User: The target is a GIY-YIG nuclease family protein from Oscillospiraceae.

Target sequence: MDVKTRKKEILKEYKERAITGGAYVITNKVTGKMLLMCETDLKGSQNRFNFMSMTGSCFNSKLQKDWNEFGARSFTFTILEELEMKETQNIVEFKEDLKILEELWREKLGEDKLY

Starting binder: DNFMVDIHGGTVTIYAYNLTLEELVEEIAEEYELSKKQEKKLYKLIKKDFEENGNRLPILEFPGEEFLEVIDVLYDQ

Predicted starting complex, target first:
């Protein structure tokens, strides 16, 4: 793909990328322990995880110790539930919904299994 | 030595691993085939954000329009 096409695609994505929020976990496969996160843009969350996995870097303080001990390959990213912002919502209201979603998933997963 | 440019919600986030600020600018300039003039603009943009965020990498986020203007795509065909 040439540079002109690459530039057109990044501009298109900037203008048109749909934002879907939700809940996800990063799971330590060795211990079964999970980091629960609720964020406004799950694609961004996935991209950040993929970069961390590819480079071996960890950008999350709660994971850092185990990331260093078990290595990046011991961790997986799994979407639990998608949540779309309603046309009648602003970003503040959407983030409030995401906090409620996080509380519900925290109860389902159990605090003892979470980072 | 890697970096990633990610676009989400009208913003641009740049992640960098094992790169200095200068190396990051050079890598992006090569990726998008920027002129020296564009590279200078990119450096100023990234350095401003870097300093505002406590001289830390990765660079967190800034308005996507500023990045897109530097790579000269906003008013191109």
């Amino acid at each position: 793909m040439d540079v002109k096409t690459r530039k057109k695609e990044i501009l298109k994505e900037y203008k048109e990328r749909a934002i879907t929020g939700g809940a996800y976990v990063i799971t330590n496969k060795v211990t079964g322990k999970m980091l629960l996160m609720c964020e406004t843009d799950l694609k961004g969350s996935q991209n950040r995880f993929n970069f961390m996995s590819m480079t071996g870097s960890c950008f999350n303080s709660k994971l850092q110790k185990d990331w260093n001990e078990f290595g990046a390959r011991s961790f997986t990213f799994t979407i639990l539930e998608e949540l779309e912002m309603k046309e009648t919502q602003n970003i503040v209201e959407f983030k409030e919904d995401l906090k409620i979603l996080e509380e519900l998933w925290r109860e389902k997963l159990g605090e003892d299994k979470l980072y | 030595d890697n970096f990633m440019v990610d676009i989400h919600g009208g913003t641009v986030t740049i992640y960098a691993y094992n790169l200095t600020l200068e190396e990051l600018v050079e890598e992006i300039a090569e990726e998008y085939e920027l002129s020296k003039k564009q590279e200078k603009k990119l450096y100023k943009l990234i350095k401003k954000d870097f300093e505002e965020n406590g001289n830390r990498l990765p660079i967190l986020e800034f308005p996507g329009e500023e990045f897109l203007e530097v790579i000269d795509v906003l008013y191109d065909q």

All structures and changes in binding here are computed predictions, not laboratory measurements. What does A16E, in the binder's second strand, do?

Expert: It is computed to be strongly unfavorable. Binder A16 only grazes target F51, and with glutamate the binder cannot be placed reliably. A larger, charged side chain may fit poorly beside that aromatic ring. The starting design remains the baseline.

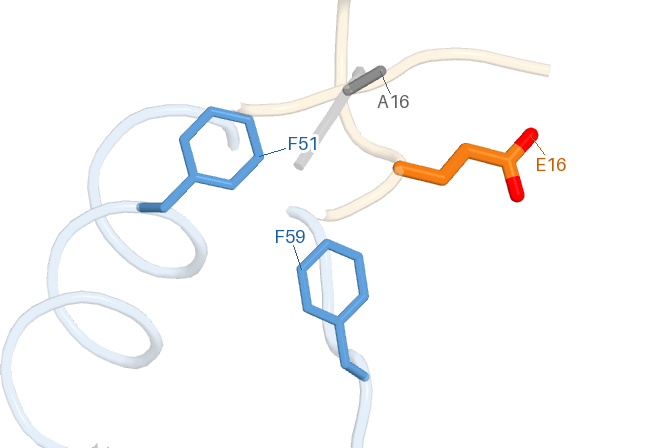
A16E overlaid on the earlier pose near target F51 and F59, with the old side chain gray, the new one orange and target residues blue. The close-ups each come from a single predicted structure, whose polar contacts are dashed; the text goes by what most predictions agree on, which may be fewer bonds.

User: What about E31R, in the first helix?

Expert: It comes out about level and is not kept. Both versions hydrogen-bond to target R6 through their backbone, which may explain the tolerance, although the salt bridges from binder E31 to target R6 and binder D6 to target R17 disappear.

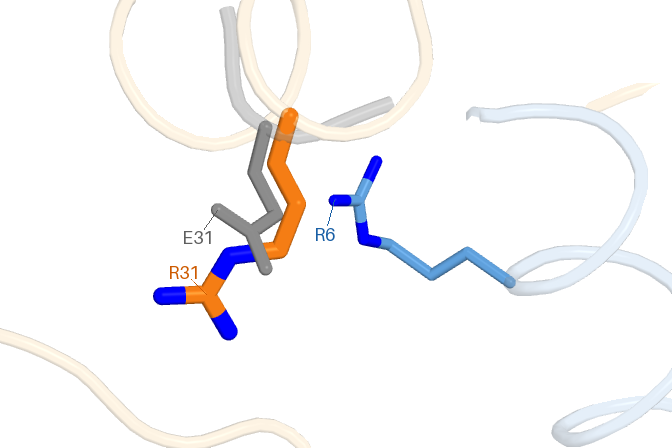
E31R beside target R6.

User: And H8W, in the first strand?

Expert: It comes out behind in the prediction. Binder H8 rests against target D41, whereas the tryptophan variant has no dependable pose. The bulky ring probably suits this polar spot less well.

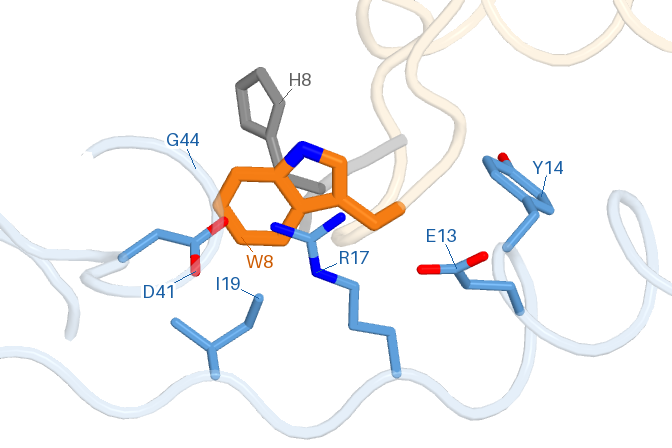
H8W overlaid on the earlier pose, with target E13, Y14, R17, I19, D41 and G44.

User: How do Y32V and E33Y fare, where the first helix meets a loop?

Expert: The pair is computed to be unfavorable. Binder position 32 trades packing on target R6 and K7, and a backbone hydrogen bond to K7, for contact with I10. Position 33 keeps target V3 and adds R6. Neither substitution can be blamed alone.

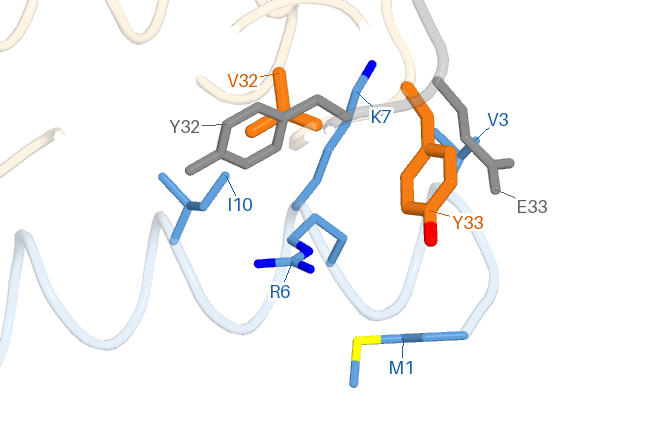
Y32V and E33Y with target M1, V3, R6, K7 and I10.

User: What happens with the loop substitution G64V?

Expert: It falls behind in the prediction. Valine packs against target Y14, which glycine only brushed, but binder I7 loses that same tyrosine, and polar links to target R17 and K7 vanish. The added bulk may displace neighboring contacts.

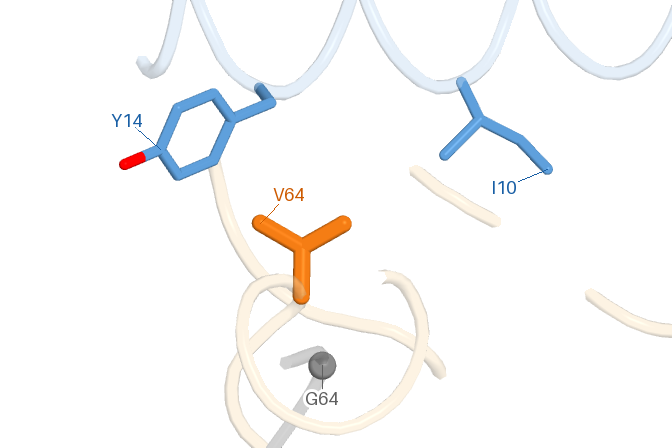
G64V near target I10 and Y14.

User: And Y15F, in the second strand?

Expert: This is computed to be unfavorable. Binder Y15 lies against target R48, F51 and F59, and removing its hydroxyl leaves the pose uncertain. The hydroxyl seems to matter, though no hydrogen bond appears to explain why.

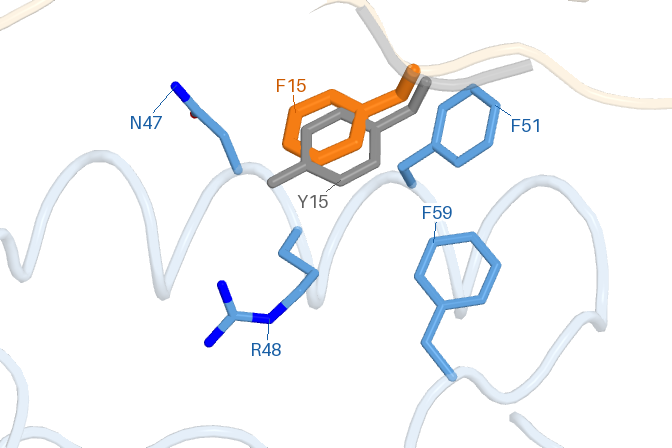
Y15F with target N47, R48, F51 and F59.

User: What does V73E do in the third helix?

Expert: It comes out behind in the prediction. Binder V73 packs against target K7 and L11, and no reliable pose emerges with glutamate. Leucine and the hydrocarbon stem of lysine may prefer a nonpolar partner.

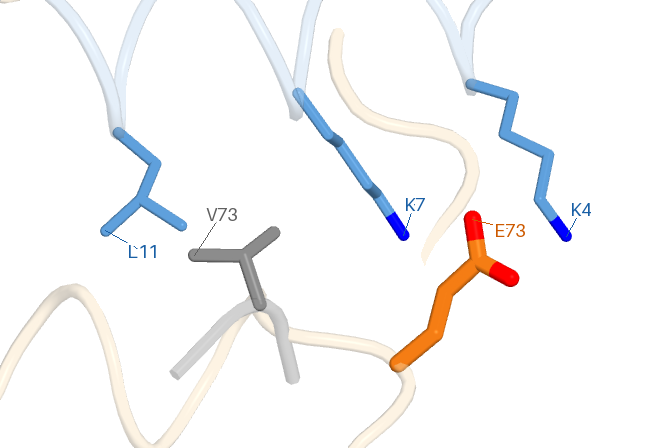
V73E overlaid on the earlier pose, with target K4, K7 and L11.

User: How about P58Q, in the third strand?

Expert: It comes out far ahead in the prediction and becomes the baseline. Binder P58 touched target F59, while glutamine makes no consistent contact. The pose shifts, bringing binder L57 onto target F51 and S57, and binder H8 onto target K43. Binder D6, I7 and Y15 lose target R17, Y14 and F59, respectively. Removing proline's backbone constraint may let the strand settle better.

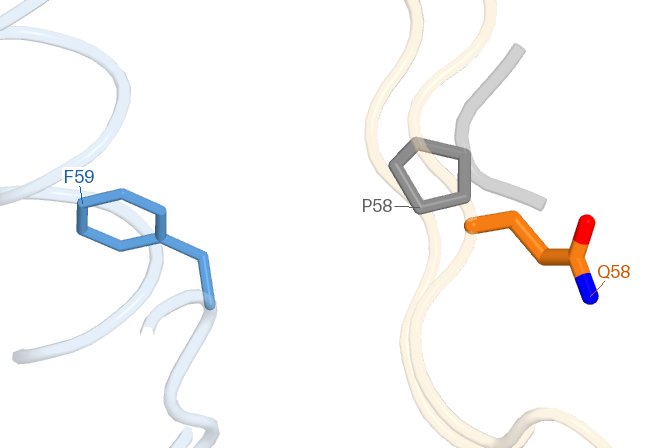
P58Q beside target F59.

User: On that baseline, what does D6N do in the first strand?

Expert: It is computed to be unfavorable. Asparagine keeps the hydrogen bond to target N47 but loses the packing against it. Aspartate's charge may also help, though this baseline shows no salt bridge there.

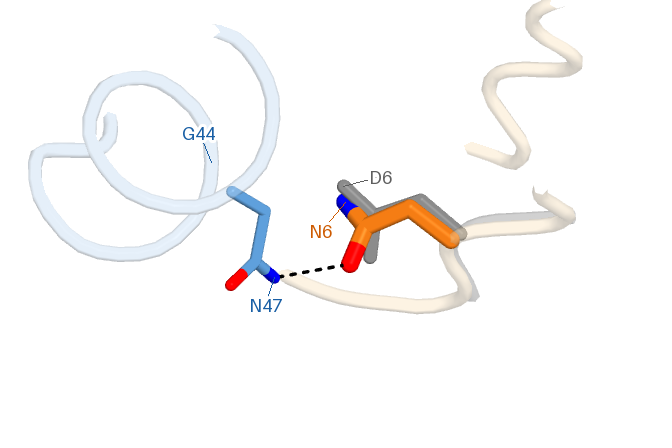
D6N with target G44 and N47.

User: What about G9D, in a loop, together with Y15W?

Expert: The prediction puts them far behind, with no trustworthy pose. Binder G9 only skimmed target R17, while Y15 packed against target R48 and F51. Loop strain or crowding could be responsible, but this trial cannot separate them.

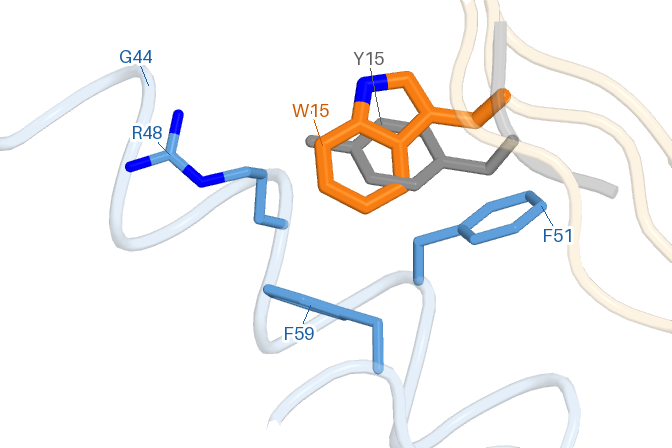
Y15W with target G44, R48, F51 and F59.

User: And V12L in the second strand, with V70I in the third helix?

Expert: Together they are computed to be favorable, and both join P58Q in the baseline. Neither position holds a lasting target contact before or after, but binder G9 gains a backbone hydrogen bond to target E13. The larger side chains may adjust the binder's own packing, and their separate contributions are unknown.

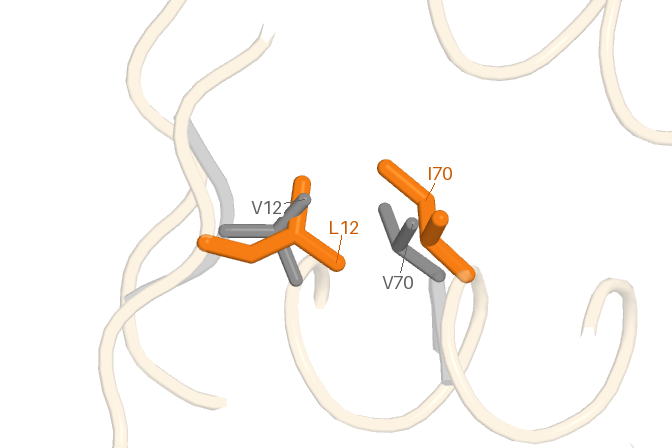
V12L and V70I, with no target residue close enough to draw.

User: How does H8W fare alongside Y15A?

Expert: The combination is computed to be strongly unfavorable. In this baseline, binder H8 hydrogen-bonds to target D41 and the backbone of G44, and packs against D41 and K43. Binder Y15 covers target R48 and F51. The variant cannot be placed with confidence, plausibly because both sites are disturbed.

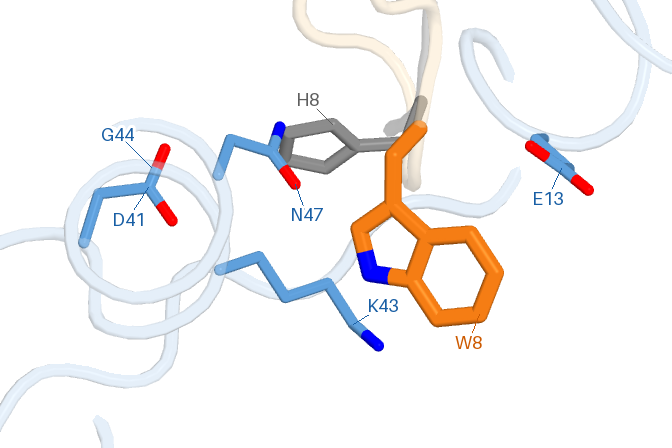
H8W with target E13, D41, K43, G44 and N47.

User: What about H8D with the third-strand substitution L57K?

Expert: They come out far behind in the prediction, and the pose is uncertain. Aspartate could repel histidine's partner, target D41. Lysine puts a charge where leucine packed against target F51, S57 and F59. Either might account for the loss.

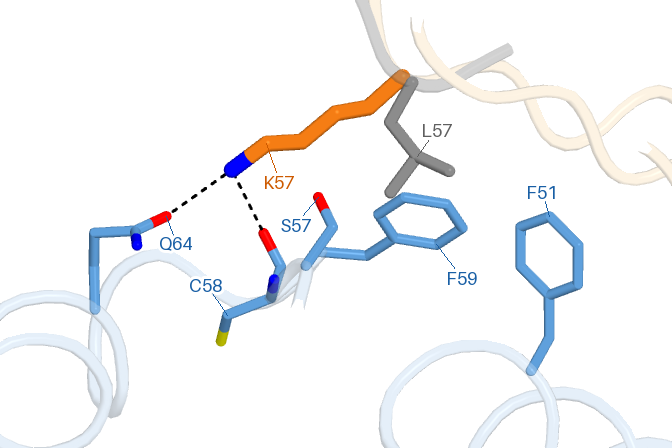
L57K with target F51, S57, C58, F59 and Q64.

User: And H8Y with D76Y, in the binder's tail?

Expert: This pair is computed to be very unfavorable. Binder Y8 still packs against target D41 and K43 but lacks histidine's hydrogen bonds, and binder G9 loses its bond to target E13. Position 76 merely shifts a glancing contact from target K7 to V3. The lost bonds are a plausible cause, though H8Y is not tested alone.

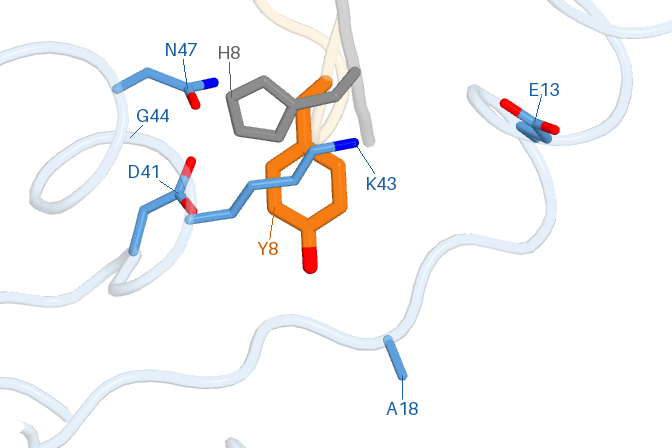
H8Y with target E13, A18, D41, K43, G44 and N47.

User: What does Y17S do in the second strand?

Expert: It lands far behind in the prediction. Binder Y17 spans target F51, T55 and S57. Serine keeps F51 and hydrogen-bonds to S57 but loses T55, and binder L57 slips off target F51. New contacts from binder Y15 and I59 to target F59 apparently cannot replace the ring's broad coverage.

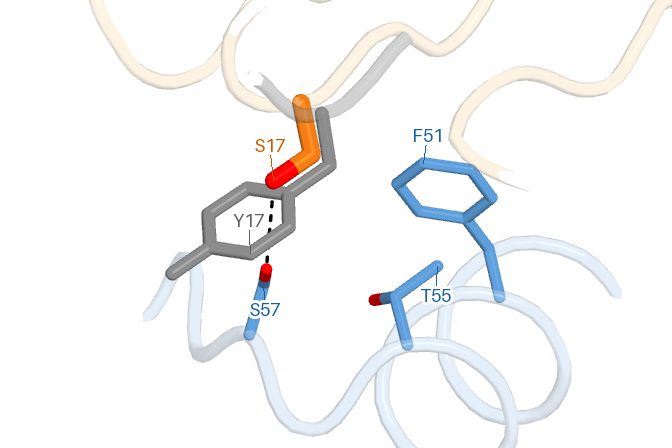
Y17S with target F51, T55 and S57.

User: How about D1G and R56P, both in loops?

Expert: They are computed to be unfavorable. Binder position 1 brushes target M54 and T55 either way, with glycine also grazing F51, and position 56 has no regular partner in either form. The contacts do not explain this result.

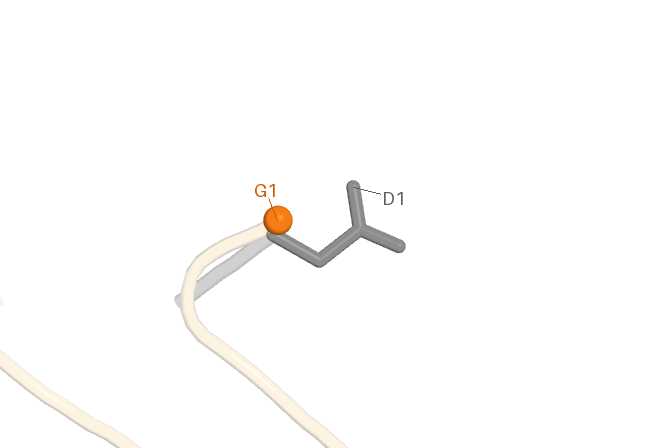
D1G, with no target residue near enough to draw.

User: And Y15T?

Expert: It comes out far behind in the prediction. Threonine retains target F51 but loses R48, and binder L57 loses target S57. Taken with Y15F, this suggests that tyrosine's ring and hydroxyl are needed together.

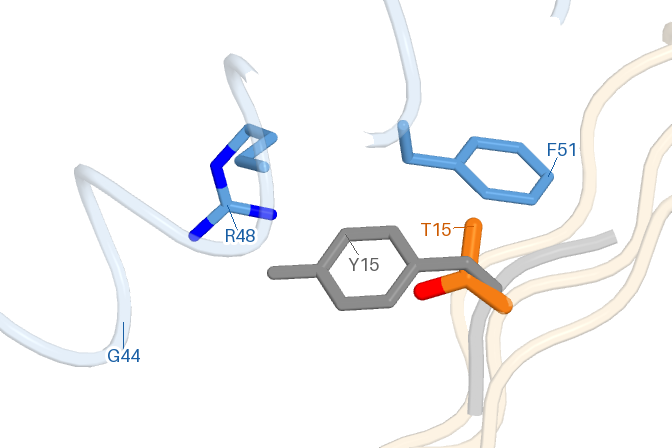
Y15T with target G44, R48 and F51.

User: Which design is best overall?

Expert: The one carrying V12L, P58Q and V70I comes out far ahead of the start in the prediction, with a confidently modelled interface.

Its sequence: DNFMVDIHGGTLTIYAYNLTLEELVEEIAEEYELSKKQEKKLYKLIKKDFEENGNRLQILEFPGEEFLEIIDVLYDQ

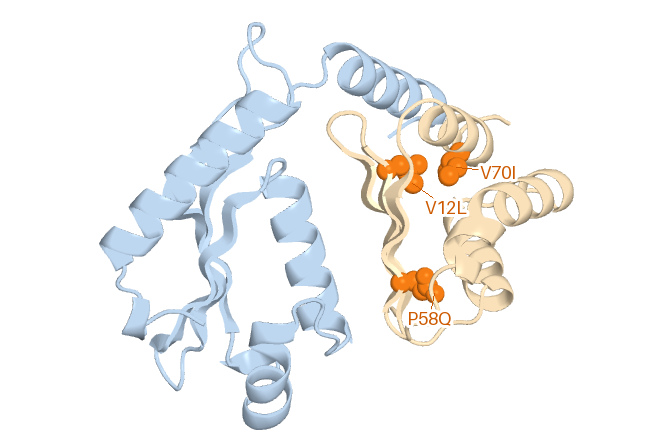
The final complex, with the target pale blue, the binder pale orange and side chains that differ from the start as orange spheres.

User: What does this target want from a binder?

Expert: The predictions favor broad aromatic and nonpolar packing around target F51, supplied by binder Y15, Y17 and L57. At the polar patch, they favor histidine at binder position 8, bonding to target D41 and G44, and aspartate at 6, against target N47. The backbone of binder G9 reaches target E13.

Along the target helix from V3 to Y14, the modelled interface uses the nonpolar and aromatic binder residues I7, F67, L68, I71 and Y75, plus a salt bridge from binder D72 to target K7, though none of these binder positions is varied.

The predicted gains come from positions that end up without steady target contacts: glutamine at 58, and leucine at 12 paired with isoleucine at 70. The predictions argue against replacing binder Y15, shrinking Y17, adding bulk at 8 or 64, and placing glutamate at 16 or 73.